# Mutating an antibody Fv against a Bradyrhizobium oxidoreductase

The target is a Bradyrhizobium FAD-binding oxidoreductase/transferase type 4 C-terminal domain-containing protein, possibly just one domain of it.

Target sequence: MALRIFPAPRQRQVTLCALRSFAHVSSFLGMARQHLGGELTAFEAMWNEYYRLTVERVNGVVAPLPTHYPFYVLLDASGNKADRLHADLEKLLKTALGENIILDATLSTSEASAGAMWRIRDCTRELGRTFPYTSRIGFDVSLPVDRMDEYAKTIGARIKAIDARAFTIVCGARR

Starting Fv, numbered sequentially along each chain: VH: QVQLKQSGPGLVQPSQSLSITCTVSGFPLPEYKFHWVRQSPGKGLEWLGVIYSKGLTLYNTPFTSRLSINKDNSKSQVFFKMNSLQSNDTAIYYCARDVPSSDYAFDYWGQGTLVTVSA VL: DILLTQSPVILSVSPGERVSFSCRASQSISNYLHWYQQRTNGSPRLLIKYASTSADGIPSRFSGSGSGTDFTLSINSVESEDIADYYCQQEGIMPLTFGAGTKLELK

Backbone model:
């Protein structure tokens, strides 16, 4: 008799958080690593201009949080048990809110809502198409976390000096 | 026109529960955070807690065990419930909206609900 | 919790005078301080946010200054409609806290 055993599907939950500054984004990453450990599968920072313009310009995008916060973090977590994963994630968010590390947050309630949150992060190509035809330049850089905000501000300012309509999209992923 | 209208005054017996409804108009409730603040002669203005734009809550530590804030976006209502009231809970209770620009400043307040806990 | 100490408890001034309200925080809160006016039987009204930025619709006679631990609200020429209690509130560190208030009276 041969028995085939399939591993249980990993459970996933996504949260979108709003933050006051990039220093708070860095602090939140440290807190997320501490609370979630191996459950943490993605940590994606978005500057206001990217998040807001994606919601305003890309057809079919609905904002999971209001568009007026300075920074947003999309956090993806995975684990073997959905109730444990949800409890861990909710505890992280309540702690971050209570320590004034994050300003607002929302949790996915389904795979569809998780996908909707990820769609905002994954709209870089679609958002680019909403700007004048010839106005995109992309760079991949690797920087220490504590230098990312200064680099993003410096590059953004230099690009805007060339063309005031330009904006800079900066995404930081942690695996 | 932004308005926050609270349910009327209350007389509450000791150890009973308090419930207040804040009905909002002139703005979309899910886009804002909502706070509850009370005002008493003994302690002045005291922040009680917040419900975030998508339903997460945070309560001031002394109230964590007896405070519940909820909302119903379809009715444009925010609900406040506090259990086990004592005489020092006598106060005017306010709902307040924070400013949309990432502040914890309160740009619109309800008219207040006077709650008296009898001796 | 951050203690906000307002002084004096009562200010008595004549119409047209300049008046200043003091708020002192128990530790640094940067510029994360807001000011409110509350008239008799009214709800609080936001005047100043982030120590020095006027809220929408606030008369120019109201101004705020300070950072760190020491903050000031000023009215450069007091009018009779300014009779109220004035409160500071901080958002630098949770929980949000308020000062005990300063009452403004006219002579």
């Amino acid at each position: 008799m041969a028995l085939r055993i399939f591993p249980a599907p990993r459970q996933r939950q996504v949260t979108l958080c709003a933050l006051r500054s990039f220093a708070h984004v860095s602090s939140f990453l440290g807190m997320a690593r501490q609370h979630l450990g191996g459950e943490l599968t993605a940590f994606e920072a978005m500057w206001n201009e990217y998040y807001r313009l994606t919601v305003e310009r890309v057809n079919g995008v609905v904002a999971p949080l209001p568009t007026h916060y300075p920074f947003y973090v999309l956090l993806d977590a995975s684990g073997n048990k959905a109730d444990r994963l949800h409890a861990d994630l909710e505890k992280l968010l309540k702690t971050a809110l209570g320590e004034n590390i994050i300003l607002d947050a929302t949790l996915s309630t389904s795979e569809a809502s998780a996908g909707a949150m990820w769609r905002i992060r994954d709209c870089t190509r679609e958002l680019g198409r909403t700007f004048p035809y010839t106005s995109r330049i992309g760079f991949d850089v690797s920087l220490p976390v504590d230098r990312m905000d200064e680099y993003a501000k410096t590059i953004g300012a230099r690009i805007k000096a060339i063309d005031a309509r330009a904006f800079t999209i900066v995404c930081g992923a942690r695996r | 026109q932004v308005q926050l209208k609270q349910s009327g005054p209350g007389l509450v017996q000791p150890s009973q529960s308090l419930s207040i409804t804040c009905t909002v108009s002139g703005f979309p409730l899910p886009e804002y955070k909502f706070h509850w603040v009370r005002q008493s002669p003994g302690k002045g203005l005291e922040w009680l807690g917040v419900i975030y734009s998508k339903g997460l809550t945070l309560y001031n530590t002394p109230f964590t065990s007896r405070l519940s804030i909820n909302k119903d976006n379809s009715k444009s209502q925010v609900f406040f419930k506090m259990n086990s009231l004592q005489s020092n809970d006598t106060a005017i209770y306010y709902c307040a909206r924070d400013v949309p620009s990432s502040d914890y400043a309160f740009d619109y307040w309800g008219q207040g609900t006077l709650v008296t806990v009898s001796a | 919790d951050i203690l906000l100490t307002q002084s004096p408890v009562i200010l008595s001034v004549s119409p047209g005078e300049r008046v200043s309200f003091s708020c002192r925080a128990s530790q640094s809160i940067s510029n994360y301080l807001h000011w409110y006016q509350q008239r008799t039987n009214g709800s609080p009204r936001l005047l100043i946010k982030y120590a020095s930025t006027s809220a929408d619709g606030i008369p120019s006679r109201f101004s705020g200054s300070g950072s760190g631990t020491d903050f000031t609200l000023s009215i450069n020429s007091v009018e009779s409609e300014d009779i109220a209690d004035y409160y500071c509130q901080q958002e630098g560190i949770m929980p949000l806290t308020f000062g005990a208030g300063t009452k403004l009276e006219l002579k």

Every structure and outcome here is a computed prediction, not a laboratory measurement.

## VH Tyr104Phe

Would VH Tyr104Phe make a stronger or a weaker candidate for binding? A far weaker one, the prediction suggests. In CDR-H3, Tyr104 only grazes the target's Arg20, Asn100, Ile102 and Leu103, yet the mutant cannot be placed on the target with confidence. Phenylalanine lacks only the hydroxyl, so that group may support the loop or suit its partly polar surroundings, though such light contacts do not explain the loss.

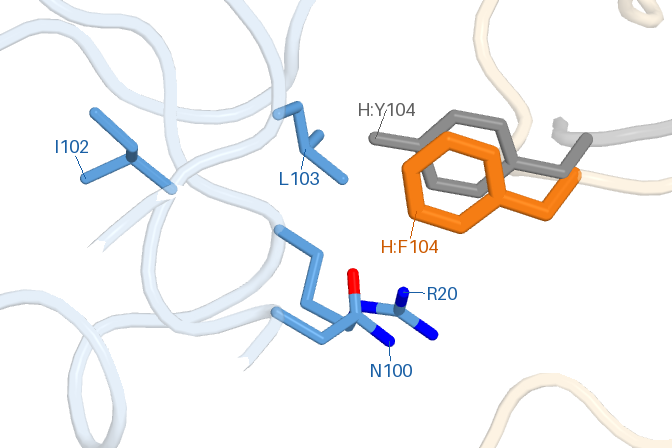
VH Tyr104Phe beside the target's Arg20, Asn100, Ile102 and Leu103, with the old side chain gray, the new one orange and target residues blue. Each close-up shows one of several predicted models, with close polar atoms joined by dashes; the discussion ignores those that don't recur across predictions.

## VH Ser53Lys with VL Tyr32Trp/Gly92Tyr

Does combining VH Ser53Lys with VL Tyr32Trp/Gly92Tyr weaken predicted binding? Yes, severely. In the starting design, VH Ser53 of CDR-H2 rests against the target's Pro66 and hydrogen-bonds to its Asp104 through both backbone and side chain. VL Tyr32 of CDR-L1 lies against the target's Arg20, and VL Gly92 of CDR-L3 brushes its Asn100. All three replacements are larger, and no reliable complex emerges. Crowding is plausible, but no single mutation can be blamed.

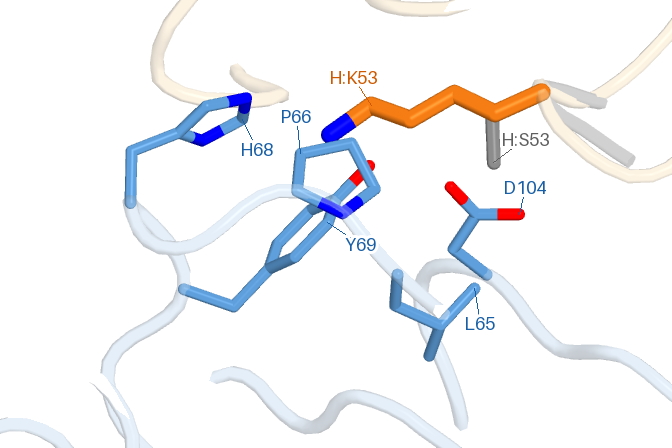
VH Ser53Lys near the target's Leu65, Pro66, His68, Tyr69 and Asp104, with the mutant laid onto the earlier design's pose.

## VL Tyr32Asp

Is VL Tyr32Asp likely to harm binding? Yes, it is predicted to be very harmful. An acid beside the target's Arg20 sounds attractive, but that arginine already forms a salt bridge with VL Glu91. Tyrosine offers it a broad ring to lie against, which a short aspartate cannot supply. Losing that surface may be why the mutant's position on the target becomes uncertain.

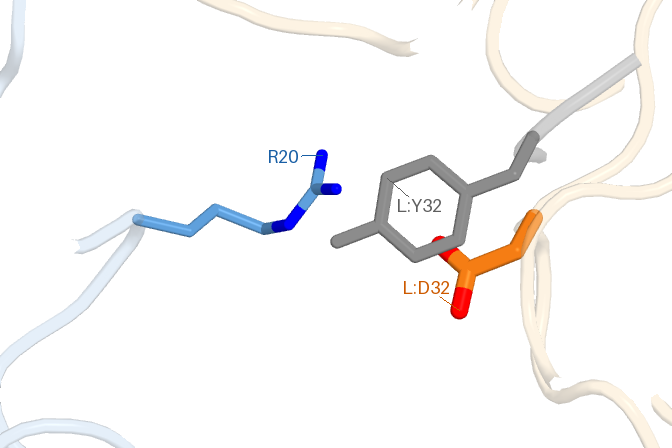
VL Tyr32Asp next to the target's Arg20.

## VH Ser101Pro/Ser102Asp with VL Ile93Arg

How does VH Ser101Pro/Ser102Asp with VL Ile93Arg affect the bound state? The modelled complex is stabilised, and this mutant becomes the best design so far.

In CDR-H3, Pro101 skims the target's His68 just as serine does. Asp102 has no consistent contact, whereas Ser102 lightly touches the target's Arg20, Pro70 and Leu103. In CDR-L3, Arg93 just reaches the target's Asn100, where isoleucine has no steady partner. Meanwhile VH Leu58 eases away from the target's Gly98. These contacts do not account for the gain. Proline might stiffen its loop, but the credit belongs to the three mutations as a set.

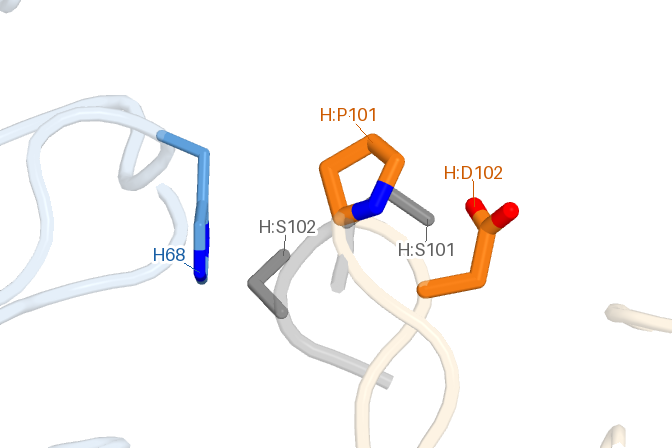
VH Ser101Pro/Ser102Asp near the target's His68, with the old binder laid onto the new pose.

## VH Glu31Tyr

What happens to affinity when VH Glu31Tyr is introduced? Predicted affinity falls below that of the best design so far. Glu31 of CDR-H1 sits against the target's Pro66 and hydrogen-bonds through its backbone to His68. Tyrosine covers Leu65 as well as Pro66, but the hydrogen bond disappears.

CDR-H2 also shifts its grip. VH Leu56 trades the target's Ala105 for Leu93 and Leu97, and VH Leu58 regains Gly98, while VH Tyr52 loses Leu103 and VH Ser53 loses Pro66. The new nonpolar contacts apparently do not repay these losses.

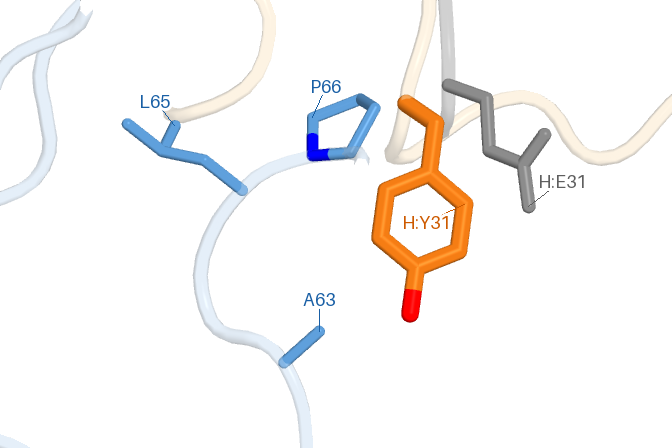
VH Glu31Tyr with the target's Ala63, Leu65 and Pro66.

## VH Glu31Ile

Should VH Glu31Ile be avoided? By this prediction, yes: binding drops. Isoleucine keeps the contact with the target's Pro66 but lacks the backbone hydrogen bond to His68. Elsewhere, VH Leu58 settles against the target's Leu97 and Gly98, and VL Tyr50 loses its hydrogen bond to Arg20. Both replacements at position 31 forfeit the His68 bond, which suggests that glutamate helps hold the backbone in place. Glu31 stays.

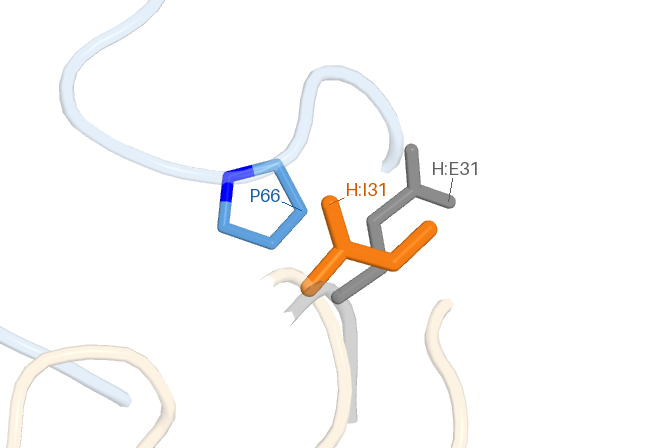
VH Glu31Ile against the target's Pro66.

## VH Leu56Val/Leu58His with VL Tyr32Gln

Is VH Leu56Val/Leu58His with VL Tyr32Gln a stronger or a weaker candidate? Much weaker, according to the prediction. In the best design so far, VH Leu56 leans on the target's Ala105, VH Leu58 grazes its Leu97 and Gly98, and VL Tyr32 supports its Arg20. The mutant shortens one leucine, makes the other polar and removes the ring, and it finds no convincing binding position. Losing the ring might suffice, given VL Tyr32Asp, but the effects cannot be separated.

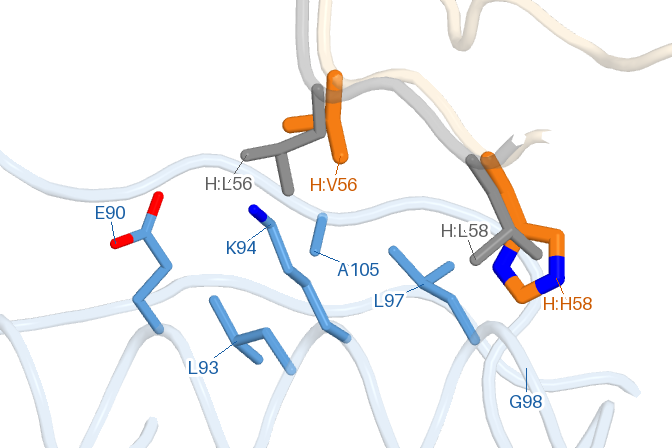
VH Leu56Val/Leu58His facing the target's Glu90, Leu93, Lys94, Leu97, Gly98 and Ala105.

## VH Leu58Asp

Does VH Leu58Asp weaken binding? Yes, the predicted loss is large. Leu58 makes only glancing contact with Leu97 and Gly98 on a target helix, yet with aspartate no dependable complex forms. A carboxylate is costly to strip of water, and this nonpolar patch probably offers nothing in return. Even a light contact can restrict what a position tolerates.

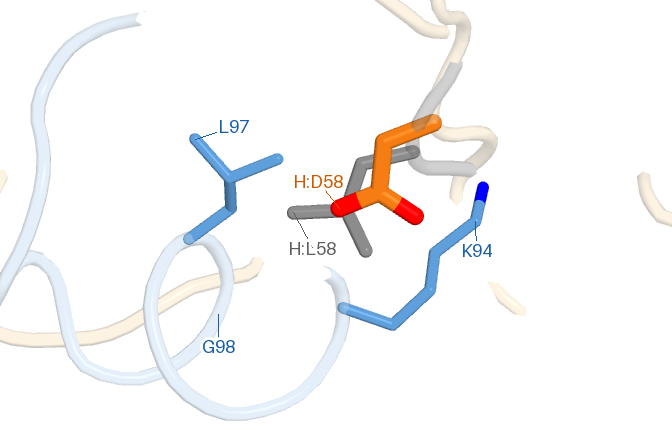
VH Leu58Asp near the target's Lys94, Leu97 and Gly98.

## VH Lys54Arg

Is VH Lys54Arg likely to be harmful? No, it is predicted to benefit binding, and the mutant is now the best design so far. Lys54 of CDR-H2 lies along the target's Leu65 and Thr106. Arginine preserves both contacts and adds hydrogen bonds to the backbone of the target's Ala63 and Pro64. Its guanidinium group can donate to several carbonyls at once, which probably explains why it suits this loop better at the same charge.

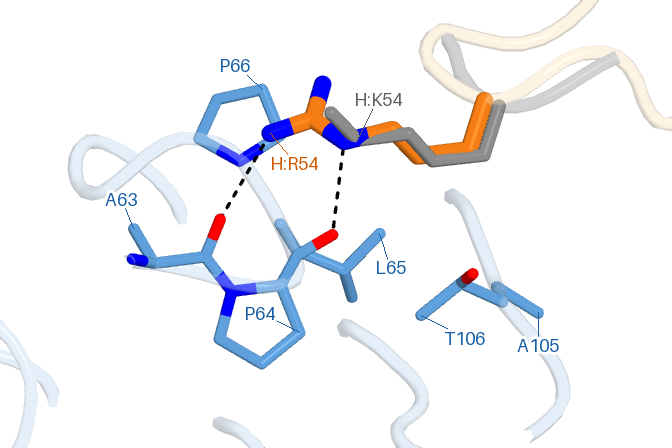
VH Lys54Arg among the target's Ala63, Pro64, Leu65, Pro66, Ala105 and Thr106.

## VL Gly92Leu

What does VL Gly92Leu do to the bound state? It stabilises the predicted complex, and the mutation is carried forward. Glycine brushes the target's Asn100, and leucine adds only a faint touch on Glu99. The clearer changes are next door: VL Arg93 now rests on the target's Glu99, and VL Met94 forms a backbone-to-backbone hydrogen bond with its Gly98. Replacing a flexible glycine may settle CDR-L3 into a shape that fits the end of the target's helix.

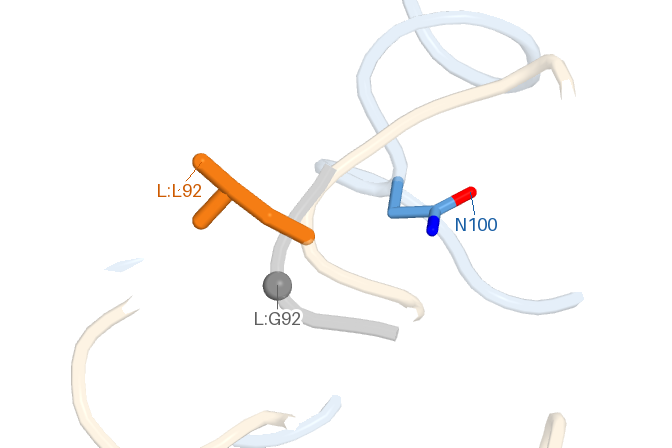
VL Gly92Leu beside the target's Asn100.

## VL Leu92Phe

What happens to affinity with VL Leu92Phe? It is predicted to fall, so leucine remains. Phenylalanine makes the same faint contacts with the target's Glu99 and Asn100, leaving no visible explanation. The rigid ring may fit the loop less comfortably. Since leucine outdoes both glycine and phenylalanine, size alone is a poor guide.

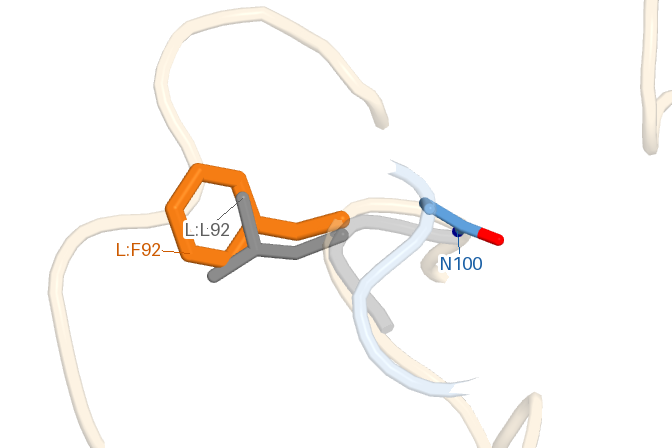
VL Leu92Phe beside the target's Asn100.

## VH Lys33Gly

Should VH Lys33Gly be avoided? Yes, predicted binding drops sharply. Lys33 reaches from CDR-H1 to hydrogen-bond with the backbone of Leu103 in a target strand. Glycine makes no lasting contact, and VH Ser53 also loses its backbone hydrogen bond to the adjacent Asp104. The lysine therefore seems to help secure the binder along this strand.

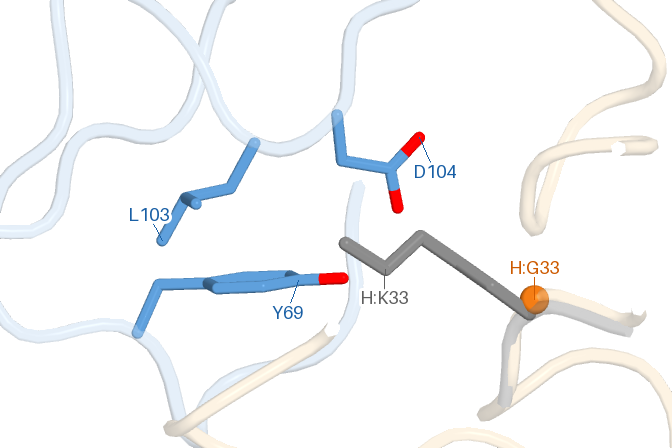
VH Lys33Gly near the target's Tyr69, Leu103 and Asp104.

## VH Lys33Met

Would VH Lys33Met be a stronger or a weaker candidate? Far weaker than the best design so far, as modelled. Methionine is long enough to rest against the target's Asp104, and VH Arg54 picks up contact with Pro66. But methionine cannot donate lysine's hydrogen bond to the target's Leu103. Together with the glycine mutant, this suggests that position 33 needs a donor, perhaps a charged one, as well as reach.

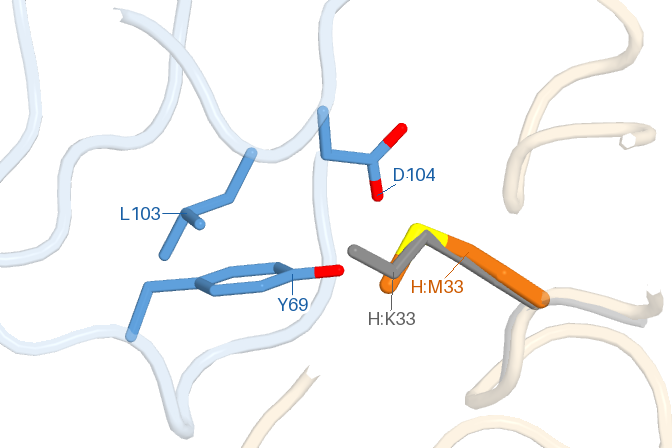
VH Lys33Met near the target's Tyr69, Leu103 and Asp104.

## VH Lys33Arg/Arg54Gln with VL Met94Tyr

Does VH Lys33Arg/Arg54Gln with VL Met94Tyr weaken predicted binding? Yes, greatly. VH Arg33 retains the hydrogen bond to the target's Leu103. VH Gln54, however, keeps only the Thr106 contact, giving up Leu65 and the bonds to Ala63 and Pro64. VL Tyr94 covers the target's Leu97 and Gly98 but loses methionine's backbone bond to Gly98. The missing bonds are a plausible cause, though no mutation is isolated and arginine at 33 cannot be judged alone.

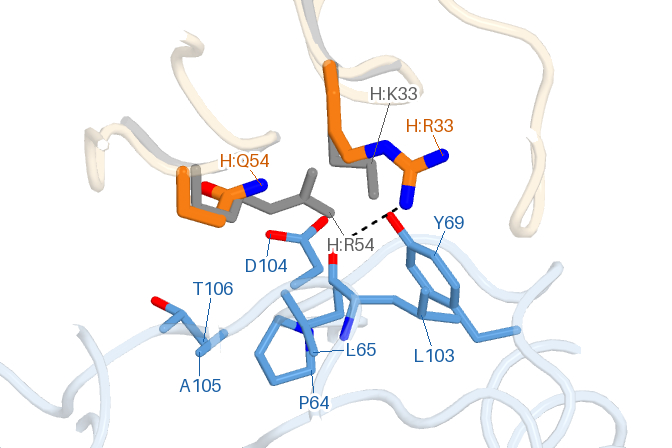
VH Lys33Arg/Arg54Gln with the target's Pro64, Leu65, Tyr69, Leu103, Asp104, Ala105 and Thr106.

## What the target wants from a binder

The best design overall carries VH Lys54Arg/Ser101Pro/Ser102Asp and VL Gly92Leu/Ile93Arg. It is predicted to bind far better than the starting Fv, with a confidently modelled interface.

Final sequence: VH: QVQLKQSGPGLVQPSQSLSITCTVSGFPLPEYKFHWVRQSPGKGLEWLGVIYSRGLTLYNTPFTSRLSINKDNSKSQVFFKMNSLQSNDTAIYYCARDVPPDDYAFDYWGQGTLVTVSA VL: DILLTQSPVILSVSPGERVSFSCRASQSISNYLHWYQQRTNGSPRLLIKYASTSADGIPSRFSGSGSGTDFTLSINSVESEDIADYYCQQELRMPLTFGAGTKLELK

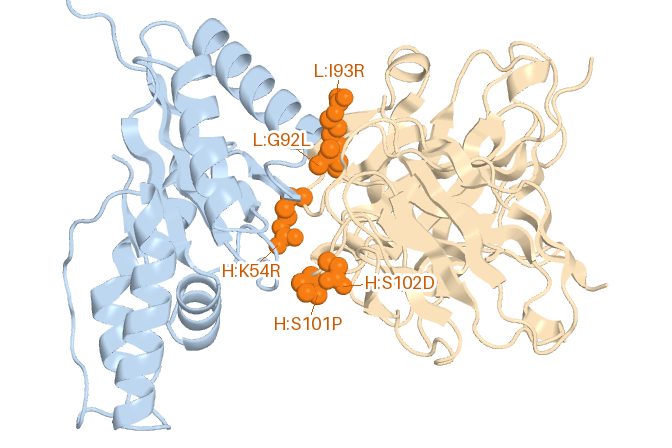
The whole final complex, with the target pale blue, the binder pale orange and side chains that differ from the start shown as orange spheres.

The predictions favor long, positively charged donors that reach the target's backbone: VH Lys33 for Leu103, and VH Arg54 for Ala63 and Pro64. They also favor keeping VH Glu31 by the target's Pro66 and His68. Small, polar VH Ser53 bonds to the target's Asp104, while VH Tyr52, Leu56 and Leu58 supply aromatic and nonpolar cover around Leu97, Leu103 and Ala105.

The target's Arg20 is held by the ring of VL Tyr32, the charge of VL Glu91, and hydrogen bonds from VL Tyr50 and, in the final model, the backbone of VH Asp102. Along the target's Gly98 to Asn100, the favored arrangement is VL Leu92, Arg93 and Met94, with VH Tyr104 also against Asn100.

The predictions argue against aspartate at VH 58 or VL 32, removing the donor at VH 33 or the hydroxyl at VH 104, tyrosine or isoleucine at VH 31, and phenylalanine at VL 92. Above all, they disfavor trading a well-placed hydrogen bond for extra nonpolar contact.